The starting design is a 118-residue nanobody aimed at an ACT domain-containing protein from the PVC group. All structures and binding outcomes here come from computation, not experiment.

Target: MGSTLFFLYEDRPGVIGAIGRLLADAHINIEDMRNPHDRETNRSLAILKVNQQVSTEVMERIRTEITARAAFYIKF

Starting nanobody: QVQLVESGGGLVQPGGSLRLSCAASGFSISGKLINWYRQVPGQGLEWVTSILTPALIAYADSVKGRFTVSRDNPKSTVSLQMNSLKPEDTGVYYCMAFDVELLRIVHWGQGTQVTVSS

Computed backbone of the complex, before any changes:
Amino acid sequence: MGSTLFFLYEDRPGVIGAIGRLLADAHINIEDMRNPHDRETNRSLAILKVNQQVSTEVMERIRTEITARAAFYIKF
Amino acid sequence: QVQLVESGGGLVQPGGSLRLSCAASGFSISGKLINWYRQVPGQGLEWVTSILTPALIAYADSVKGRFTVSRDNPKSTVSLQMNSLKPEDTGVYYCMAFDVELLRIVHWGQGTQVTVSS
């Protein structure tokens, strides 16, 4: 089973690329992605389904690299 | 106190429609990510849709094009319009409010049963 990751960030080029690179560096495959954006607030929300659990270290590394306003996954 | 209550579930024939509601009391949903999940019998929870703003909405592939989520911040409610329902949509539907500033779950609802069966 995998995880669903959420990233809320200031909309700009290169963010999705950075997320993908950092997940790949951790040997994590992206199975699916949604990336709606809001022009009024200049914010985007990336929702990614990945093939394994993602460590808090990897999540924090992504958060820092993309300067996310929020980076999380929701556990049940 | 703080509550999040789902309603609108029921029994419907395949191809039918239901409108679920998620009502918050004791807190504002403004600024919260509102999520819908469903528990399918014999399976775990499945993510259905999330809404942060009217422009920041995402749907699972299995429901995209059939389900529409919307929010009414002044009334502290979120609606999930479910059209073209299939037996696979059967389950208990939960809403959950997540505070993206504090990075925590505010509240889970108690769930509402949706049954799609002939």

Numbering runs sequentially along each chain rather than following an antibody scheme. The nanobody lies across the target's strands, with L33 in CDR1 against target F6 and F72, and CDR3 covering target L8, A70, F72 and I74. CDR2 reaches target R34 and the P36 to D38 loop. The framework takes part too: W47 meets target I47, D61 forms a salt bridge with target R34, and Y37, L45 and W108 gather around target F76.

Each step changes the parent sequence, meaning the best nanobody so far.

## Step 1: S50E/L56P/L103I

In CDR2, S50 grazes target F6 and L56 rests on target P36, H37 and D38. L103 in CDR3 touches target A70. In simulations of the complex, this variant is predicted to bind far less favorably than the parent. No reliable pose emerges, but a charge beside an aromatic ring and a backbone-restricting proline are both plausible liabilities.

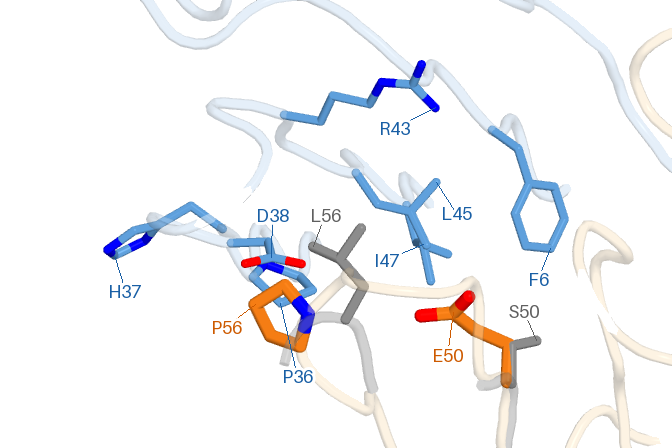
L56P and S50E, laid onto the parent's pose near target F6 and P36 to D38, with old side chains gray, new ones orange and target residues blue. These views use one predicted model apiece and draw its polar contacts as dashes; the text follows the consensus of the predictions, so the two can differ.

## Step 2: I57T/L103I

I57 in CDR2 brushes target P36, and L103 sits against target A70. Together these changes sharply compromise predicted affinity. The model cannot place the variant confidently. Added polarity at 57 or branching close to the backbone at 103 could be responsible.

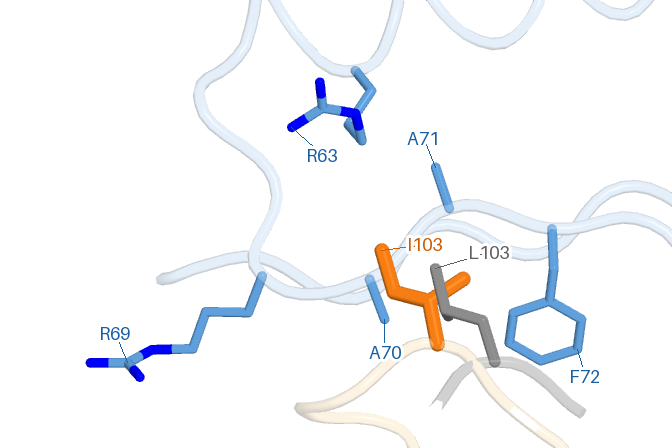
L103I beside target R69 to F72.

## Step 3: N35S/A58V/L103Y

N35 in CDR1 skims target I74, A58 in CDR2 meets target R34, and L103 meets target A70. The combination seems to hurt predicted binding badly. Yet V58 adds target P36 and I47, Y103 hydrogen bonds to the backbone of target A71, and S35 grazes target F6. The contacts don't explain the loss, a reminder that touching more need not mean fitting better.

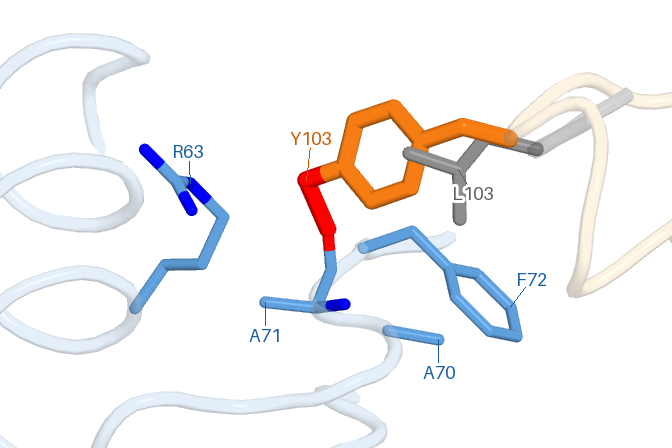
L103Y near target A70, A71 and F72.

## Step 4: T53P/L56Y/Y59V

All three sit in CDR2. T53 hydrogen bonds to target D38, L56 covers that same loop, and Y59 makes a backbone hydrogen bond with target R34. The variant's modelled grip is much looser than before, and its pose is uncertain. Proline removes the hydroxyl at 53, while tyrosine may be too large at 56.

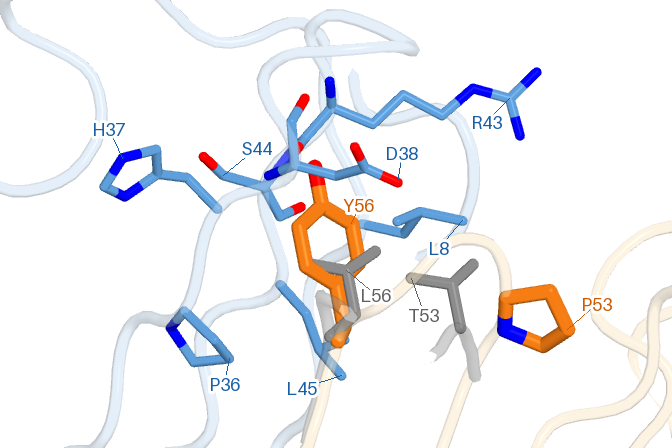
L56Y and T53P, overlaid on the parent's pose by target P36, H37 and D38.

## Step 5: A55E/A58W

These small CDR2 residues lie against target D38 and R34, respectively. Swap in A55E/A58W and the nanobody is predicted to be a much weaker binder, without a dependable pose. Glutamate could repel target D38, and tryptophan may not fit where a methyl group did.

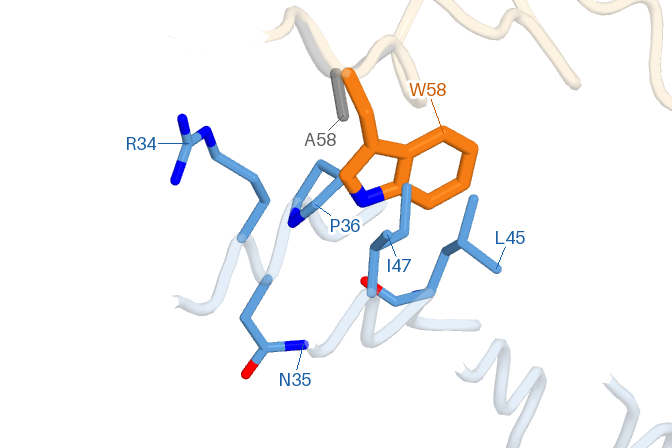
A58W, laid onto the parent's pose near target R34, P36 and I47.

## Step 6: I57V/I105E

Both isoleucines are peripheral, with I57 brushing target P36 and I105 in CDR3 brushing target I74 and K75. Predicted affinity goes up, and this becomes the parent sequence. V57 still grazes target P36, E105 has no lasting contact, and the nanobody's A58 now reaches target P36. Trimming 57 may let CDR2 settle closer, though the two changes cannot be separated.

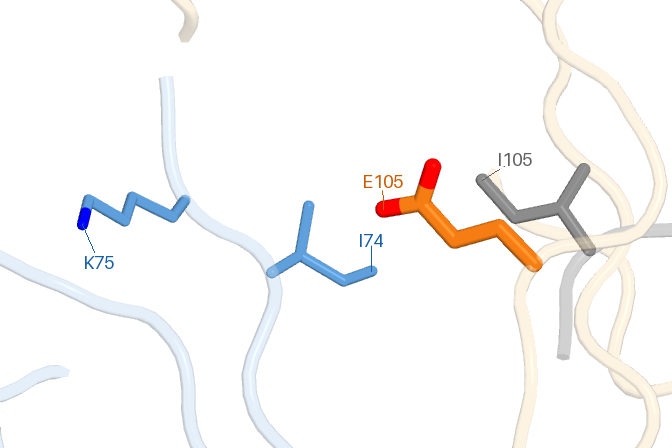
I105E near target I74 and K75.

## Step 7: N35Y/A55L

N35 lightly touches target F6 and I74, while A55 sits against target D38. This variant is computed to bind far less favorably than the parent and finds no convincing pose. A ring at 35 could crowd the hydrophobic center of the interface, although leucine at 55 may also contribute.

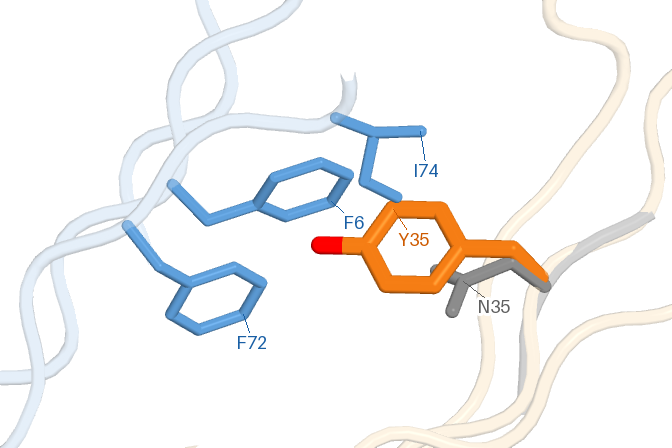
N35Y, overlaid on the parent's pose among target F6, F72 and I74.

## Step 8: L52E/L56F/L103T

L52 in CDR2 contacts target L8, L56 spans target P36 to D38 and S44, and L103 meets target A70. With these changes, computed affinity is severely compromised. E52 gains a salt bridge to target R43 and F56 spreads onto target L8 and L45, but T103 loses steady contact. The nanobody's L33, A55 and A58 also lose target F6, D38 and R34, respectively, suggesting that the new contacts cost some of the original fit.

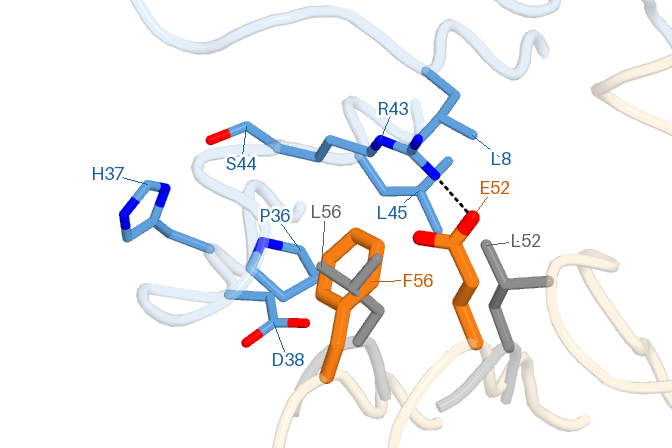
L56F and L52E near target L8, P36 to D38 and R43.

## Step 9: S50G/A55E

S50 just reaches target F6 and I47, and A55 borders target D38. This pair seems to hurt considerably in the model, which yields no trustworthy pose. Glycine may loosen the strand leading into the CDR2 loop, and glutamate again puts one acid beside another.

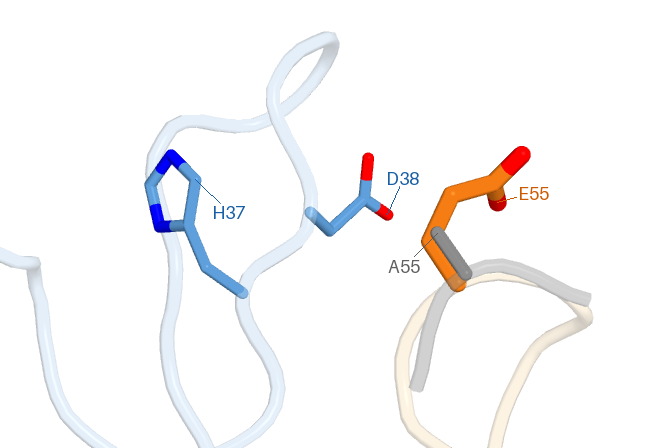
A55E beside target H37 and D38.

## Step 10: L33F/T53F/L103T

L33 lies against target F6 and F72, T53 only skims target D38 in this parent, and L103 contacts target A70. The predicted grip is far looser than before. F33 trades target F6 for target L45, F53 gains nothing, and T103 merely grazes target A71 and F72. A ring may suit the space at 33 less well than leucine.

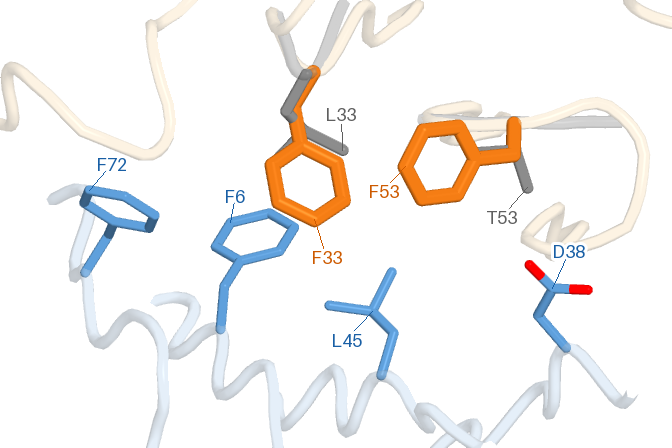
L33F and T53F with target F6, D38, L45 and F72.

## Step 11: L102A/L103N

In CDR3, L102 has no regular partner and L103 rests on target A70. Swap in L102A/L103N and the nanobody ends up a stronger predicted binder, so both carry forward. A102 stays clear of the target, while N103 keeps target A70 and hydrogen bonds to the backbone of target A71. The nanobody's V100 shifts from target F72 to A70, and its L56 picks up target R43.

A compact amide plausibly suits this stretch of strand. However, Y103 also bonded to target A71 in a variant that fared poorly, so that bond is no guarantee, and trimming 102 may matter too.

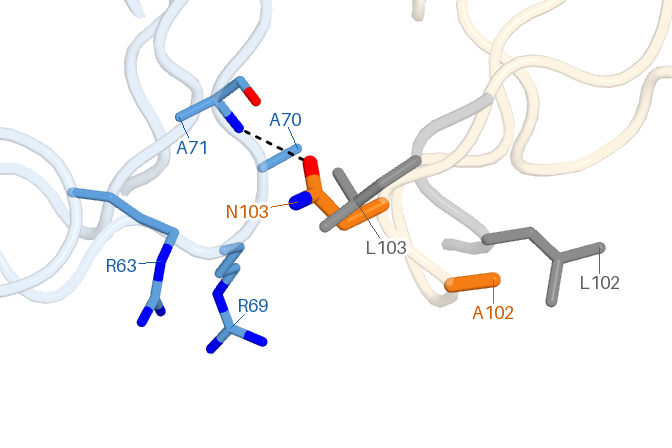
L103N and L102A beside target R69, A70 and A71.

## Step 12: A55Y/Y59E

A55 touches target D38, and Y59 has its backbone hydrogen bond with target R34. Predicted affinity stays about the same, and the parent is kept. Both contacts survive. Position 55 can apparently hold a large side chain, at least in this pairing, and the bond at 59 doesn't need tyrosine.

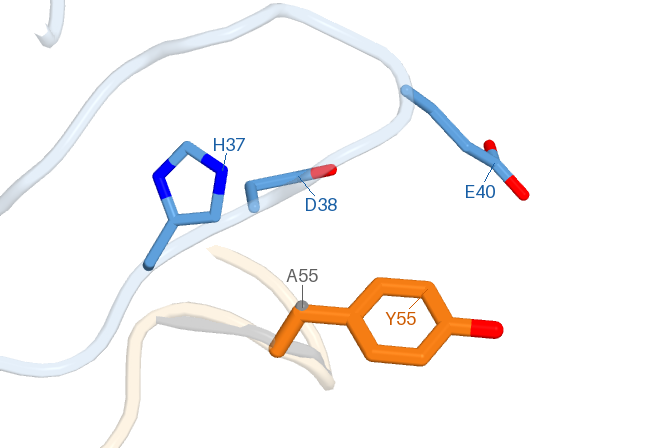
A55Y near target H37, D38 and E40.

## Step 13: L56K/V100F

L56 nestles among target P36 to D38, R43 and S44, while V100 in CDR3 contacts target L8 and A70. The variant is expected to bind far less favorably than the parent, with no settled pose in the simulations. Lysine would bring positive charge near target R43, and phenylalanine may overfill the space at 100.

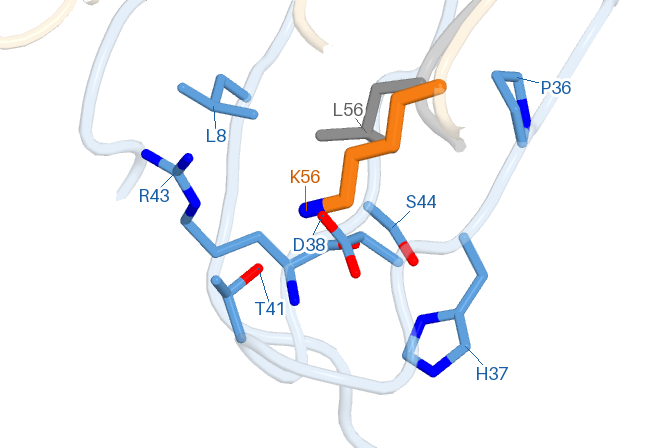
L56K, laid onto the parent's pose near target P36 to D38, R43 and S44.

## Step 14: L52W/F98V

L52 meets target L8, and F98 in CDR3 lies against target F72. Introduced together, these changes greatly reduce predicted affinity. Both new residues keep those partners, but V100 loses target L8, Y37 loses target I74, and N103 loses its bond to target A71. Enlarging one hydrophobic residue while shrinking another probably shifts how the nanobody sits.

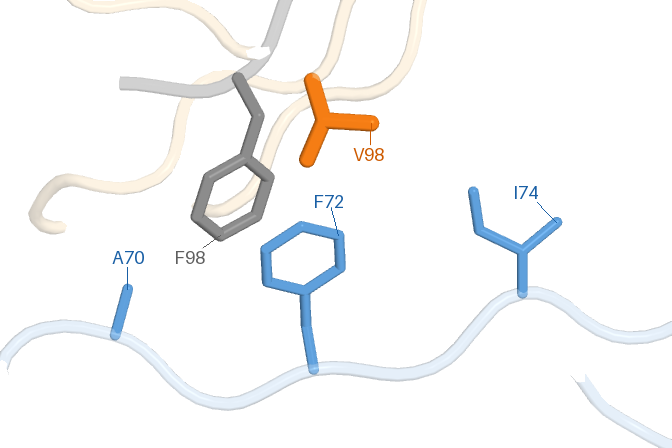
F98V near target A70, F72 and I74.

## Step 15: L56W/Y59L/F98S

L56 occupies the target's P36 to D38 loop, Y59 bonds to target R34, and F98 covers target F72. The trio seems to do heavy damage to predicted binding, and the pose is unresolved. Tryptophan may crowd the loop, while serine gives up the aromatic surface facing target F72.

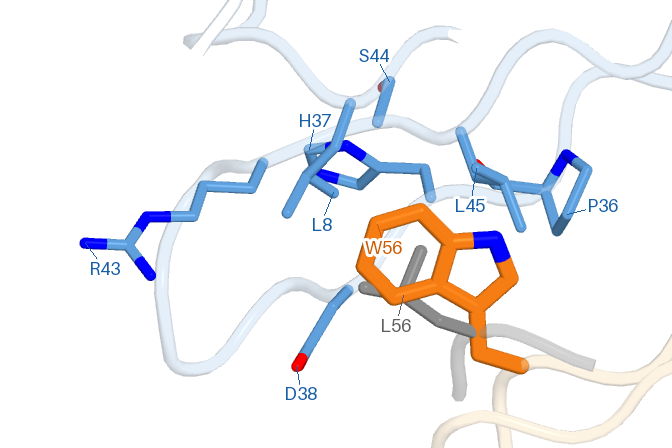
L56W near target P36 to D38, R43 and S44.

## Step 16: L52I/V57I/V100P

L52 touches target L8, V57 brushes target P36, and V100 bridges target L8 and A70. The computed grip is much looser than before. I57 still grazes target P36, but I52 hardly reaches target L8 and P100 loses target A70. Side-chain shape seems to matter here, since even leucine's isomer makes poorer contact.

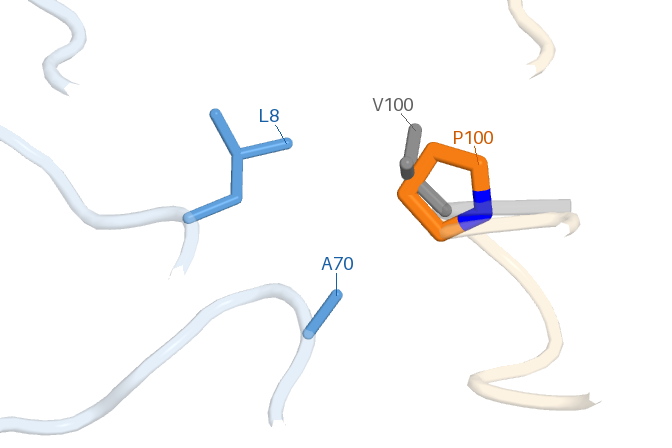
V100P with target L8 and A70.

## Step 17: L33F/T53R

In this parent, L33 contacts target F72 and T53 hydrogen bonds to target D38. Swap in L33F/T53R and the result is a far weaker predicted binder. R53 forms salt bridges with target D38 and E40, and F33 adds target L45. Meanwhile L56, A58 and V100 lose target R43, P36 and A70, respectively. Attractive charge pairs apparently cannot make up for the disturbed packing.

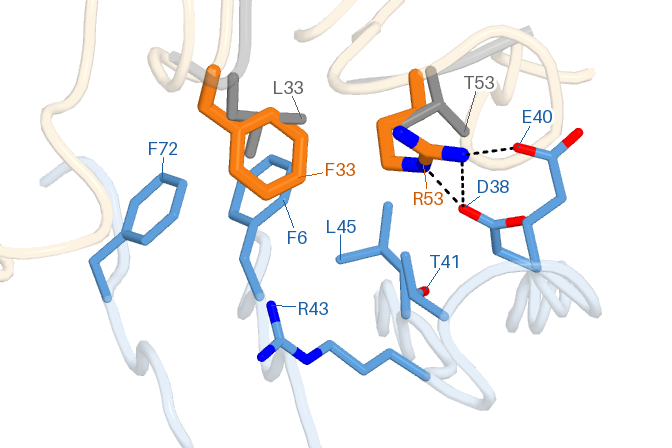
L33F and T53R near target D38, E40, L45 and F72.

## Step 18: S50I/F98N/N103P

S50 skims target F6 and I47, F98 meets target F72, and N103 contacts target A70 and the backbone of A71. Predicted affinity goes down steeply. I50 presses against target F6, and both N98 and P103 touch target F72, but the hydrogen bond from 103 is gone. That loss and the missing ring at 98 are likely contributors.

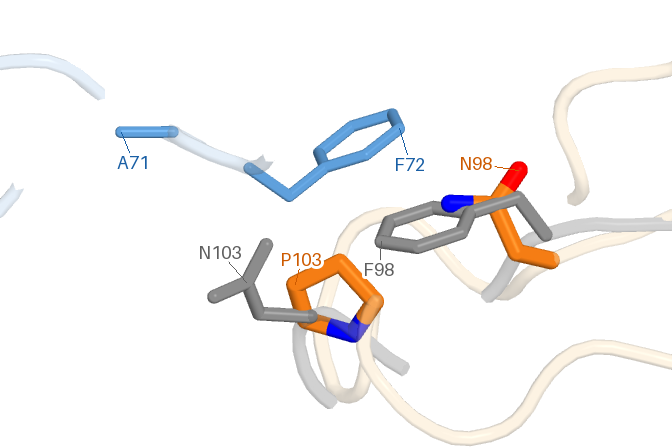
N103P and F98N by target A71 and F72, with the parent laid onto the new pose.

## Step 19: I34M/Y59D/E105I

I34 in CDR1 and E105 in CDR3 have no steady partners, while Y59 bonds through the backbone to target R34. This variant is predicted to bind more favorably than the parent and replaces it. D59 keeps the bond, M34 stays off the target, and the restored I105 brushes target I74. Aspartate may complement the positive charge of target R34, but it forms no salt bridge and glutamate brought no gain in step 12, so the contacts leave the cause open.

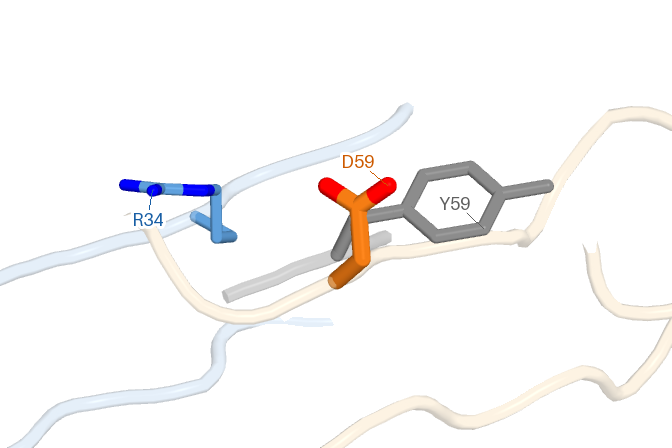
Y59D beside target R34.

## What the target favors

The step 19 variant is the best overall, with a confidently modelled interface and far better predicted binding than the start. Its net changes are I34M/I57V/Y59D/L102A/L103N.

Final nanobody: QVQLVESGGGLVQPGGSLRLSCAASGFSISGKLMNWYRQVPGQGLEWVTSILTPALVADADSVKGRFTVSRDNPKSTVSLQMNSLKPEDTGVYYCMAFDVEANRIVHWGQGTQVTVSS

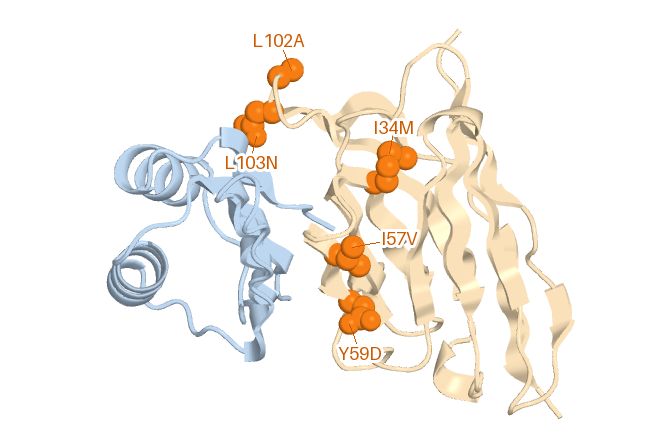
The final complex, with the target pale blue, the nanobody pale orange and side chains that differ from the start as orange spheres.

No change was tested alone, so these preferences are inferences. The predictions favor keeping the hydrophobic core: L33 and aromatic F98 on target F72, L52 on target L8, and compact V100 between target L8 and A70. Around them, Y37, M96 and W108 cover target I74, W47 spans target T4, F6, R34 and I47, and the nanobody's L45 meets target F76.

Along the target's P36 to D38 loop, they favor leucine at 56, where every replacement belonged to a much poorer variant, with valine at 57 and alanine at 58. Target R34 is served by the backbone bond at 59, where an acid is accepted, and by the salt bridge from D61. At target A70 and A71, the favored combination is asparagine at 103 with alanine at 102.

The predictions argue against prolines in the contact loops, glutamate at 55 beside target D38, extra bulk at 33, 56 or 58, and losing the ring at 98. They also give little reason to chase new salt bridges at the expense of existing packing.